Scientist: How does a nanobody grip a site made mostly of loops, where aromatic rings that favor burial lie among charges that need partners or water? The target is a phosphotyrosine protein phosphatase I domain-containing protein from unclassified Deltaproteobacteria.

Target sequence: MKKVIFLCLGNSCRSQMAEAFAKMYGKGIIEAYSAGARPAGYVHSHTVTVMNEVGVNLGGHTSKPIDRNFLEQMDWVVTMTRESRAVVSSLPSHIHCVHWDVDDPVFVFGKEERVLQAFRLTRDHIKKKVLALIEDIKQRD

Starting nanobody: QVQLVESGGGLVQAGGSLRLSCAASGFTIRNALLAWYRQAPGKEREWVAAIHEIYDIIKYADSVKGRFTISRDNAKNTVYLQMNSLKPEDTAVYYCYVLGRHSYWGQGTQVTVSA

Here is the predicted structure of the unmutated complex.
């Protein structure tokens, strides 16, 4: 199995969604992890809500800091935040490093429905990215 | 036990100022999203301002930008809303909102701006 870590800013939304989808759809292919450049210390309640809407339970998920030694053990490092670029750029060249341009819904404010919709759009975007990554990993074997 | 207690509301003439406070107990505000919402009679609750230290967020609704300032005091575990150049349209109940692992609402404080 390939070790894949997903990095975002807070590890409260985007990377949690990616880890969960990778665990679900990449079973037997991917060993999935996540971390944050500035960990929030919790999984965002809206992240939990919108993932539950598609039958994905985030029970047991935690918001964690980036551990450089752990990154060096990965086969793939997927980042969604500029704040992790310095750490990622210094990794050994055998590690596949990928950047996903995925908006962080934590920066969306307004009516509750508008905010939840931003989380749903992010969820659906990340699901597509994860499914594509799984296929890329399978083809490289 | 988590509590949010708003204060600082009241009656003020147009052009005046008020400072709202929201004191939190039972958790630290440092790692949470802190926001102010308001609800005028007969209208939906609307977002006013937000602050999040870890994400470097300080944001305002267009209707209050340049007039309102959100801030926090981590030592007092309190978030503030400084409201300047108040207009009758700012009349509403103002709610403190904290979002993290869970979400919490305060009970609200009335702001009334008279012409």
């Amino acid at each position: 199995m390939k070790k894949v870590i997903f990095l975002c800013l807070g590890n409260s939304c985007r990377s949690q969604m990616a880890e969960a989808f990778a665990k679900m759809y990449g079973k037997g292919i991917i060993e999935a992890y996540s971390a944050g450049a500035r960990p929030a210390g919790y999984v965002h309640s809206h992240t939990v809500t919108v993932m539950n809407e598609v039958g994905v339970n985030l029970g047991g998920h935690t918001s964690k800091p980036i551990d450089r030694n752990f990154l060096e053990q990965m086969d793939w490092v997927v980042t969604m935040t500029r704040e992790s670029r310095a750490v990622v750029s210094s990794l050994p060249s055998h590690i596949h490093c990928v950047h996903w341009d995925v908006d962080d819904p934590v920066f969306v404010f307004g009516k509750e429905e508008r905010v939840l919709q931003a989380f749903r759009l992010t969820r659906d975007h990340i699901k597509k990215k994860v499914l594509a990554l799984i296929e890329d990993i399978k083809q490289r074997d | 036990q988590v509590q949010l207690v708003e204060s600082g509301g009241g009656l003020v003439q147009a052009g005046g100022s008020l400072r709202l406070s929201c004191a939190a107990s039972g958790f630290t505000i440092r790692n949470a999203l802190l926001a102010w919402y308001r609800q005028a009679p007969g209208k939906e609750r609307e977002w006013v301002a937000a602050i999040h230290e870890i994400y470097d967020i300080i944001k305002y609704a267009d209707s209050v930008k340049g007039r309102f300032t959100i801030s926090r005091d981590n030592a007092k575990n309190t978030v503030y809303l400084q409201m300047n150049s108040l207009k009758p349209e700012d009349t509403a109940v103002y709610y403190c909102y904290v979002l993290g692992r869970h979400s919490y609402w305060g009970q609200g404080t009335q702001v009334t701006v008279s012409a």

Colleague: All structures and binding effects here are computed predictions, with no experimental measurement behind them. The binder's CDR2 covers target F107 and F109 and pairs with target R38. CDR1 meets target Y42, CDR3 lies along target H44 to H46, and framework E44 forms a salt bridge with target K111.

Scientist: What does D56E do in the binder's CDR2?

Colleague: It ranks about the same, so the start remains the incumbent. Both acids form a salt bridge with target R38, suggesting that the extra reach adds little.

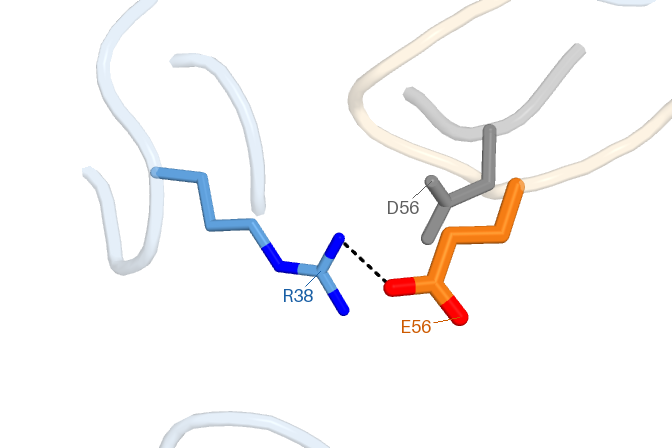
D56E beside target R38, with the old side chain gray, the new one orange and target residues blue. These views use one predicted model apiece and draw its polar contacts as dashes; a bond that most other predictions lack is treated as absent in the text.

Scientist: And G100Y, in CDR3?

Colleague: Predicted binding is essentially unchanged, and the edit is dropped. Glycine makes a backbone hydrogen bond with target S45, whereas tyrosine rests against target Y42, possibly an even trade.

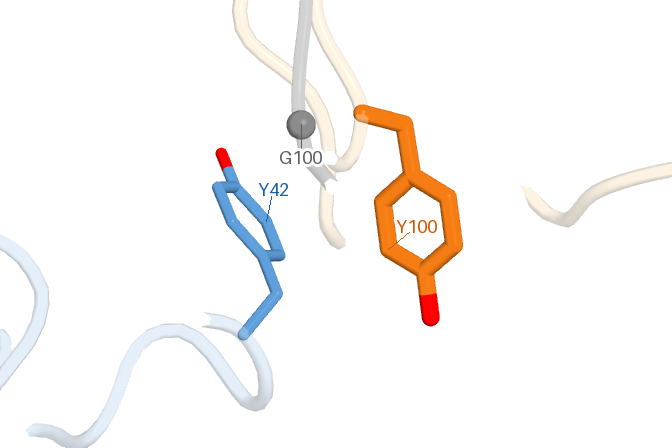
G100Y with target Y42.

Scientist: What about N31F+R101L, in CDR1 and CDR3?

Colleague: That design ranks lower and is set aside. In the incumbent, binder N31 hydrogen-bonds to target Y42 through its backbone, and binder R101 leans on the same tyrosine. The more hydrophobic pair yields no reliable bound structure, and neither edit can be blamed alone.

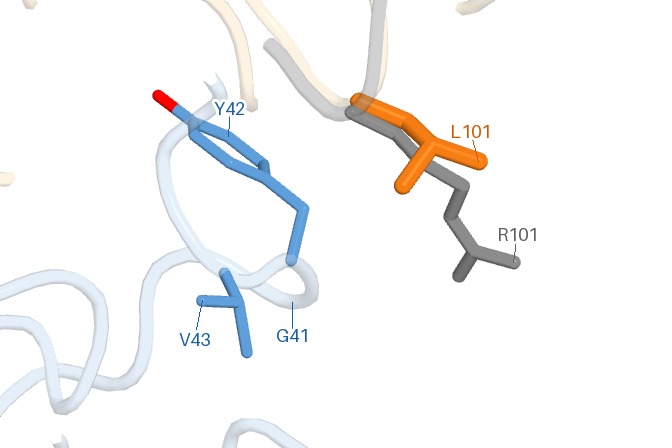
R101L with target G41, Y42 and V43.

Scientist: How does S103K fare in CDR3?

Colleague: It is predicted to boost binding greatly, giving a new incumbent. Serine has no lasting contact, but lysine lies against target E112, a helix residue, and forms a salt bridge with it. Length and positive charge seem to recruit an acid that serine cannot reach.

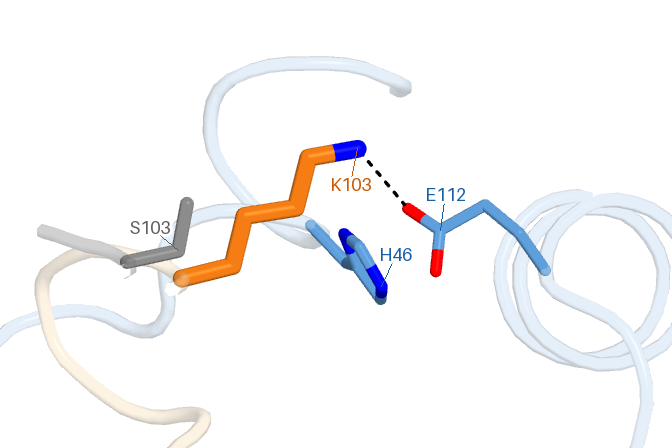
S103K with target H46 and E112.

Scientist: What does G100S do on that background?

Colleague: The ranking holds level, so glycine stays. Serine keeps the backbone-to-backbone bond with target S45 and touches target Y42, to which binder H52 gains a hydrogen bond. Losses may offset this: another bond to S45 goes, binder I54 leaves target A40, and binder R101 leaves Y42.

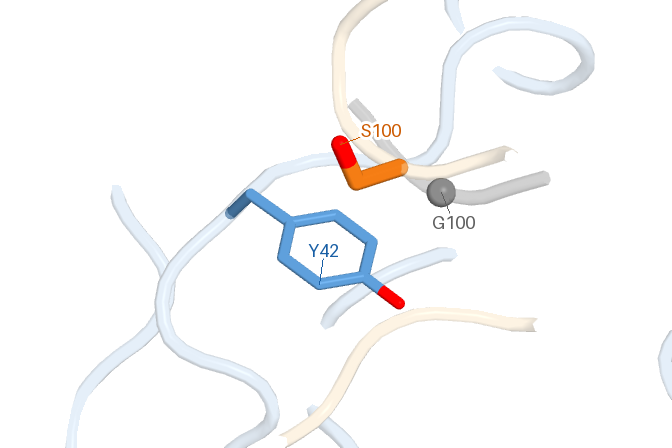
G100S with target Y42.

Scientist: And combined with a CDR2 edit, as H52L+G100S?

Colleague: Predicted binding is similar to the incumbent's, and neither edit is kept. Binder residue 52 only grazes target Y42, whether histidine or leucine. Serine again meets Y42, while binder I54 and R101 lose the same packing as before.

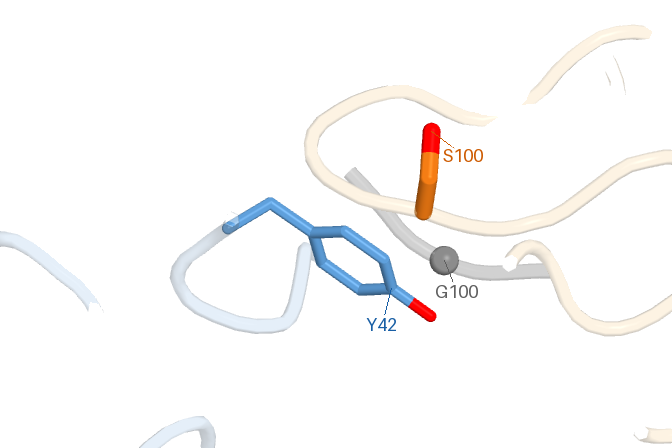
G100S, from H52L+G100S, with target Y42.

Scientist: What happens with H52S+I54T, both in CDR2?

Colleague: The design is predicted to bind far worse, so the incumbent stands. Binder I54 nestles against target L9, R38 and A40, with a backbone bond to R38, while binder H52 contributes little contact. Smaller, polar threonine may sacrifice that packing, but the new arrangement is uncertain and the edits are not separated.

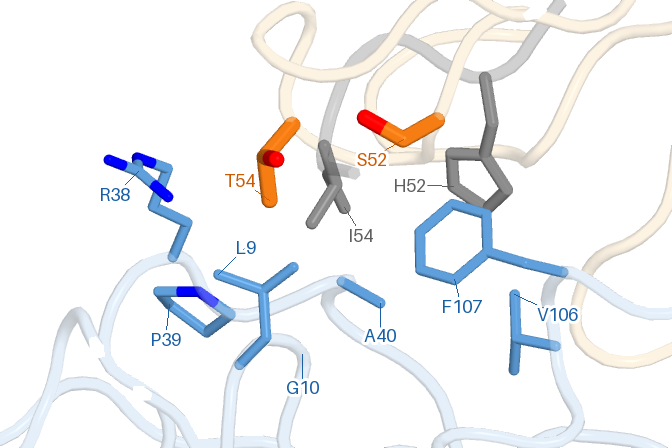
H52S+I54T with nearby target residues, including L9, R38 and A40.

Scientist: How about A50P+G100E, in CDR2 and CDR3?

Colleague: It ranks far lower and is discarded. In the incumbent, binder A50 touches target F109 and binder G100 bonds to target S45; the variant cannot be placed with confidence. Proline might distort the backbone, or glutamate might be costly to bury.

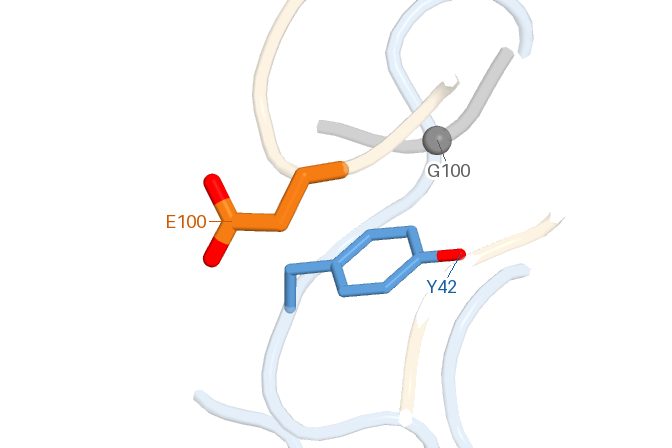
G100E with target Y42.

Scientist: What comes of A32K+R101H, in CDR1 and CDR3?

Colleague: Predicted binding is stronger, and this becomes the incumbent. Lysine lies against target Y42, which alanine only brushes. Histidine keeps arginine's contact with that ring and adds a hydrogen bond to the backbone of target V43. Together they appear to enclose Y42 better, although binder I54 loses contact with target A40.

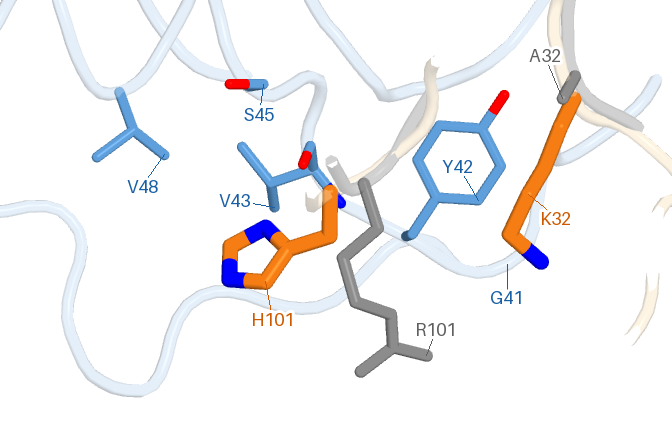
A32K+R101H with target G41, Y42, V43, S45 and V48.

Scientist: What if H101R restores the arginine?

Colleague: The ranking hardly moves, and histidine stays. Arginine gives up target Y42 and V43 for contact with target V48. Histidine's hydrogen bond thus looks dispensable, which points to binder K32 as the likelier source of the preceding gain.

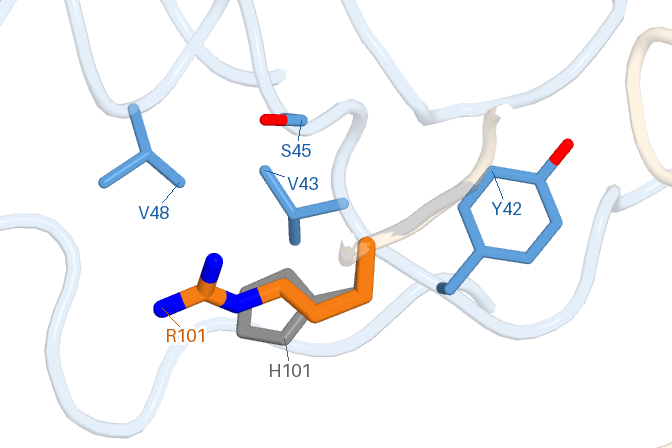
H101R with target Y42, V43, S45 and V48.

Scientist: And G100Y on this incumbent?

Colleague: Here it is predicted to diminish binding sharply, so glycine remains. Glycine bonds to the backbone of target S45, while the tyrosine design has no dependable pose. The same edit is neutral in the starting design, so the changes at binder positions 32, 101 and 103 may leave less freedom to accommodate a ring.

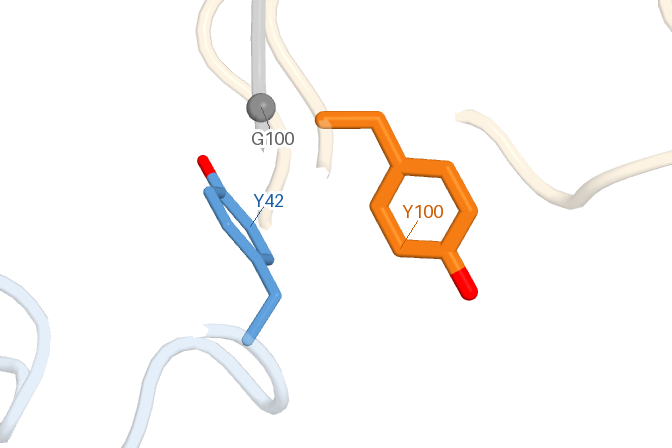
G100Y on the updated binder, with target Y42.

Scientist: What does L99K do in CDR3?

Colleague: Predicted binding is weaker, and the edit is dropped. Leucine sits against target H44; lysine instead touches and hydrogen-bonds to target H46. That bond may not repay the lost packing and the cost of drawing a charge out of water.

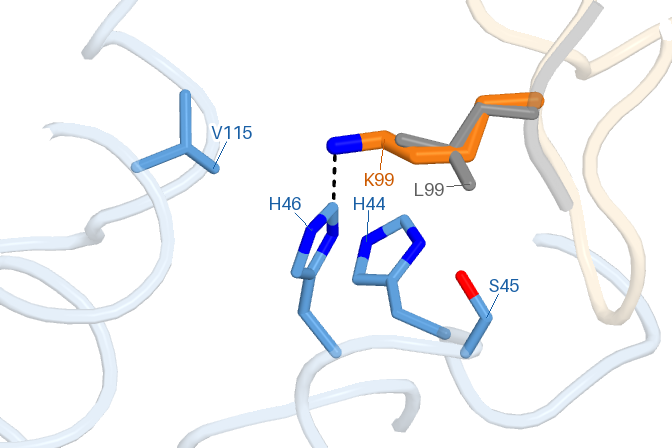
L99K with target H44, S45, H46 and V115.

Scientist: How does N31W fare in CDR1?

Colleague: It ranks far lower, leaving the incumbent in place. Asparagine fits against target A40 and hydrogen-bonds to its backbone, while its own backbone bonds to target Y42. Tryptophan may be too bulky for this polar fit, though there is no trustworthy structure to confirm it.

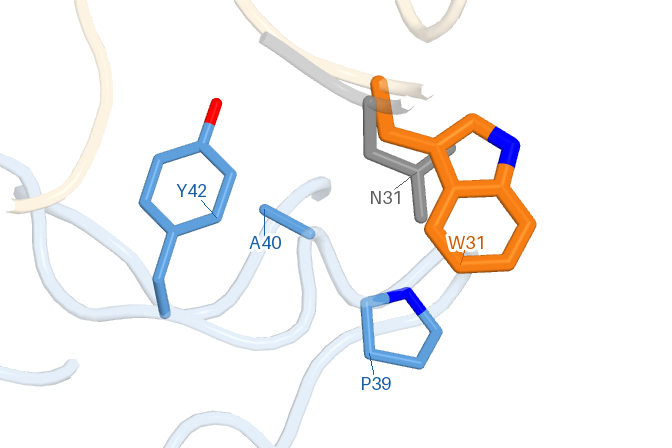
N31W with target P39, A40 and Y42.

Scientist: What if K103S restores the serine?

Colleague: Predicted binding is far weaker, so lysine stays. The salt bridge to target E112 disappears, and serine finds no stable partner. Binder I54 regains target A40 and binder G100 adds a bond to target S45, apparently too little compensation.

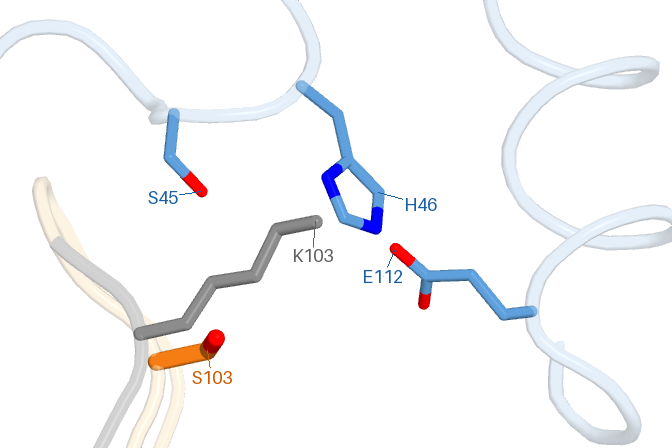
K103S with target S45, H46 and E112.

Scientist: And L99I, in CDR3?

Colleague: This design is predicted to bind better and becomes the incumbent. Where leucine meets target H44, isoleucine spreads across target H44, S45 and H46, and binder K103 regains packing against target E112. Branching nearer the backbone seems to suit the start of this helix, without adding lysine's charge.

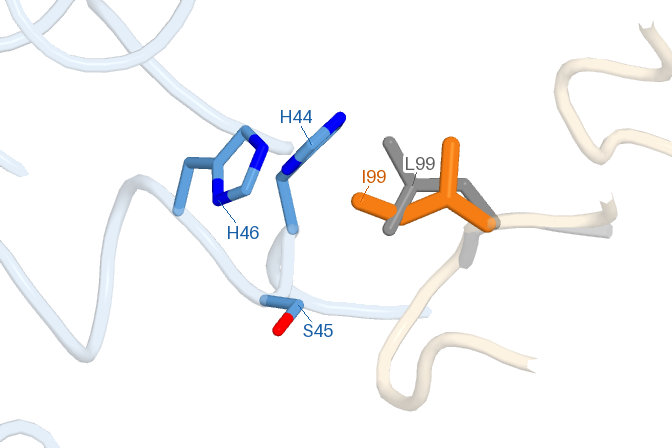
L99I with target H44, S45 and H46.

Scientist: Which design is best overall?

Colleague: The one carrying A32K+L99I+R101H+S103K, which ranks far higher than the start and has a confidently predicted interface.

Its sequence: QVQLVESGGGLVQAGGSLRLSCAASGFTIRNKLLAWYRQAPGKEREWVAAIHEIYDIIKYADSVKGRFTISRDNAKNTVYLQMNSLKPEDTAVYYCYVIGHHKYWGQGTQVTVSA

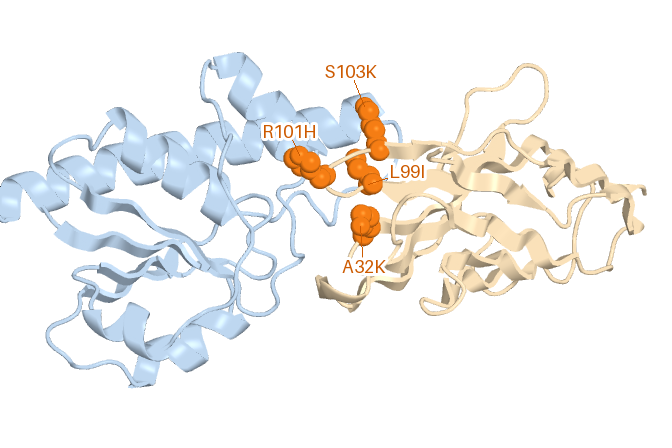
The whole final complex, with the target pale blue, the binder pale orange and side chains that differ from the start as orange spheres.

Scientist: What does this target want from a binder?

Colleague: The predictions most clearly favor a long, positive side chain at binder position 103, where lysine pairs with target E112. At 99 they favor nonpolar isoleucine against target H44 to H46. Target Y42 is flanked by binder K32 and H101, though arginine serves about equally at 101. Small, polar asparagine suits binder position 31, nothing tried beats glycine at 100, and either acid at 56 pairs with target R38.

Binder W47, A50, Y55, I57 and K59 cover the hydrophobic patch around target F107 and F109, and binder I54 lies against R38, although no edit tests these individually. The predictions argue against serine at 103, lysine at 99, tryptophan at 31 and, once the surrounding positions have changed, tyrosine at 100. They also disfavor N31F+R101L, H52S+I54T and A50P+G100E as pairs.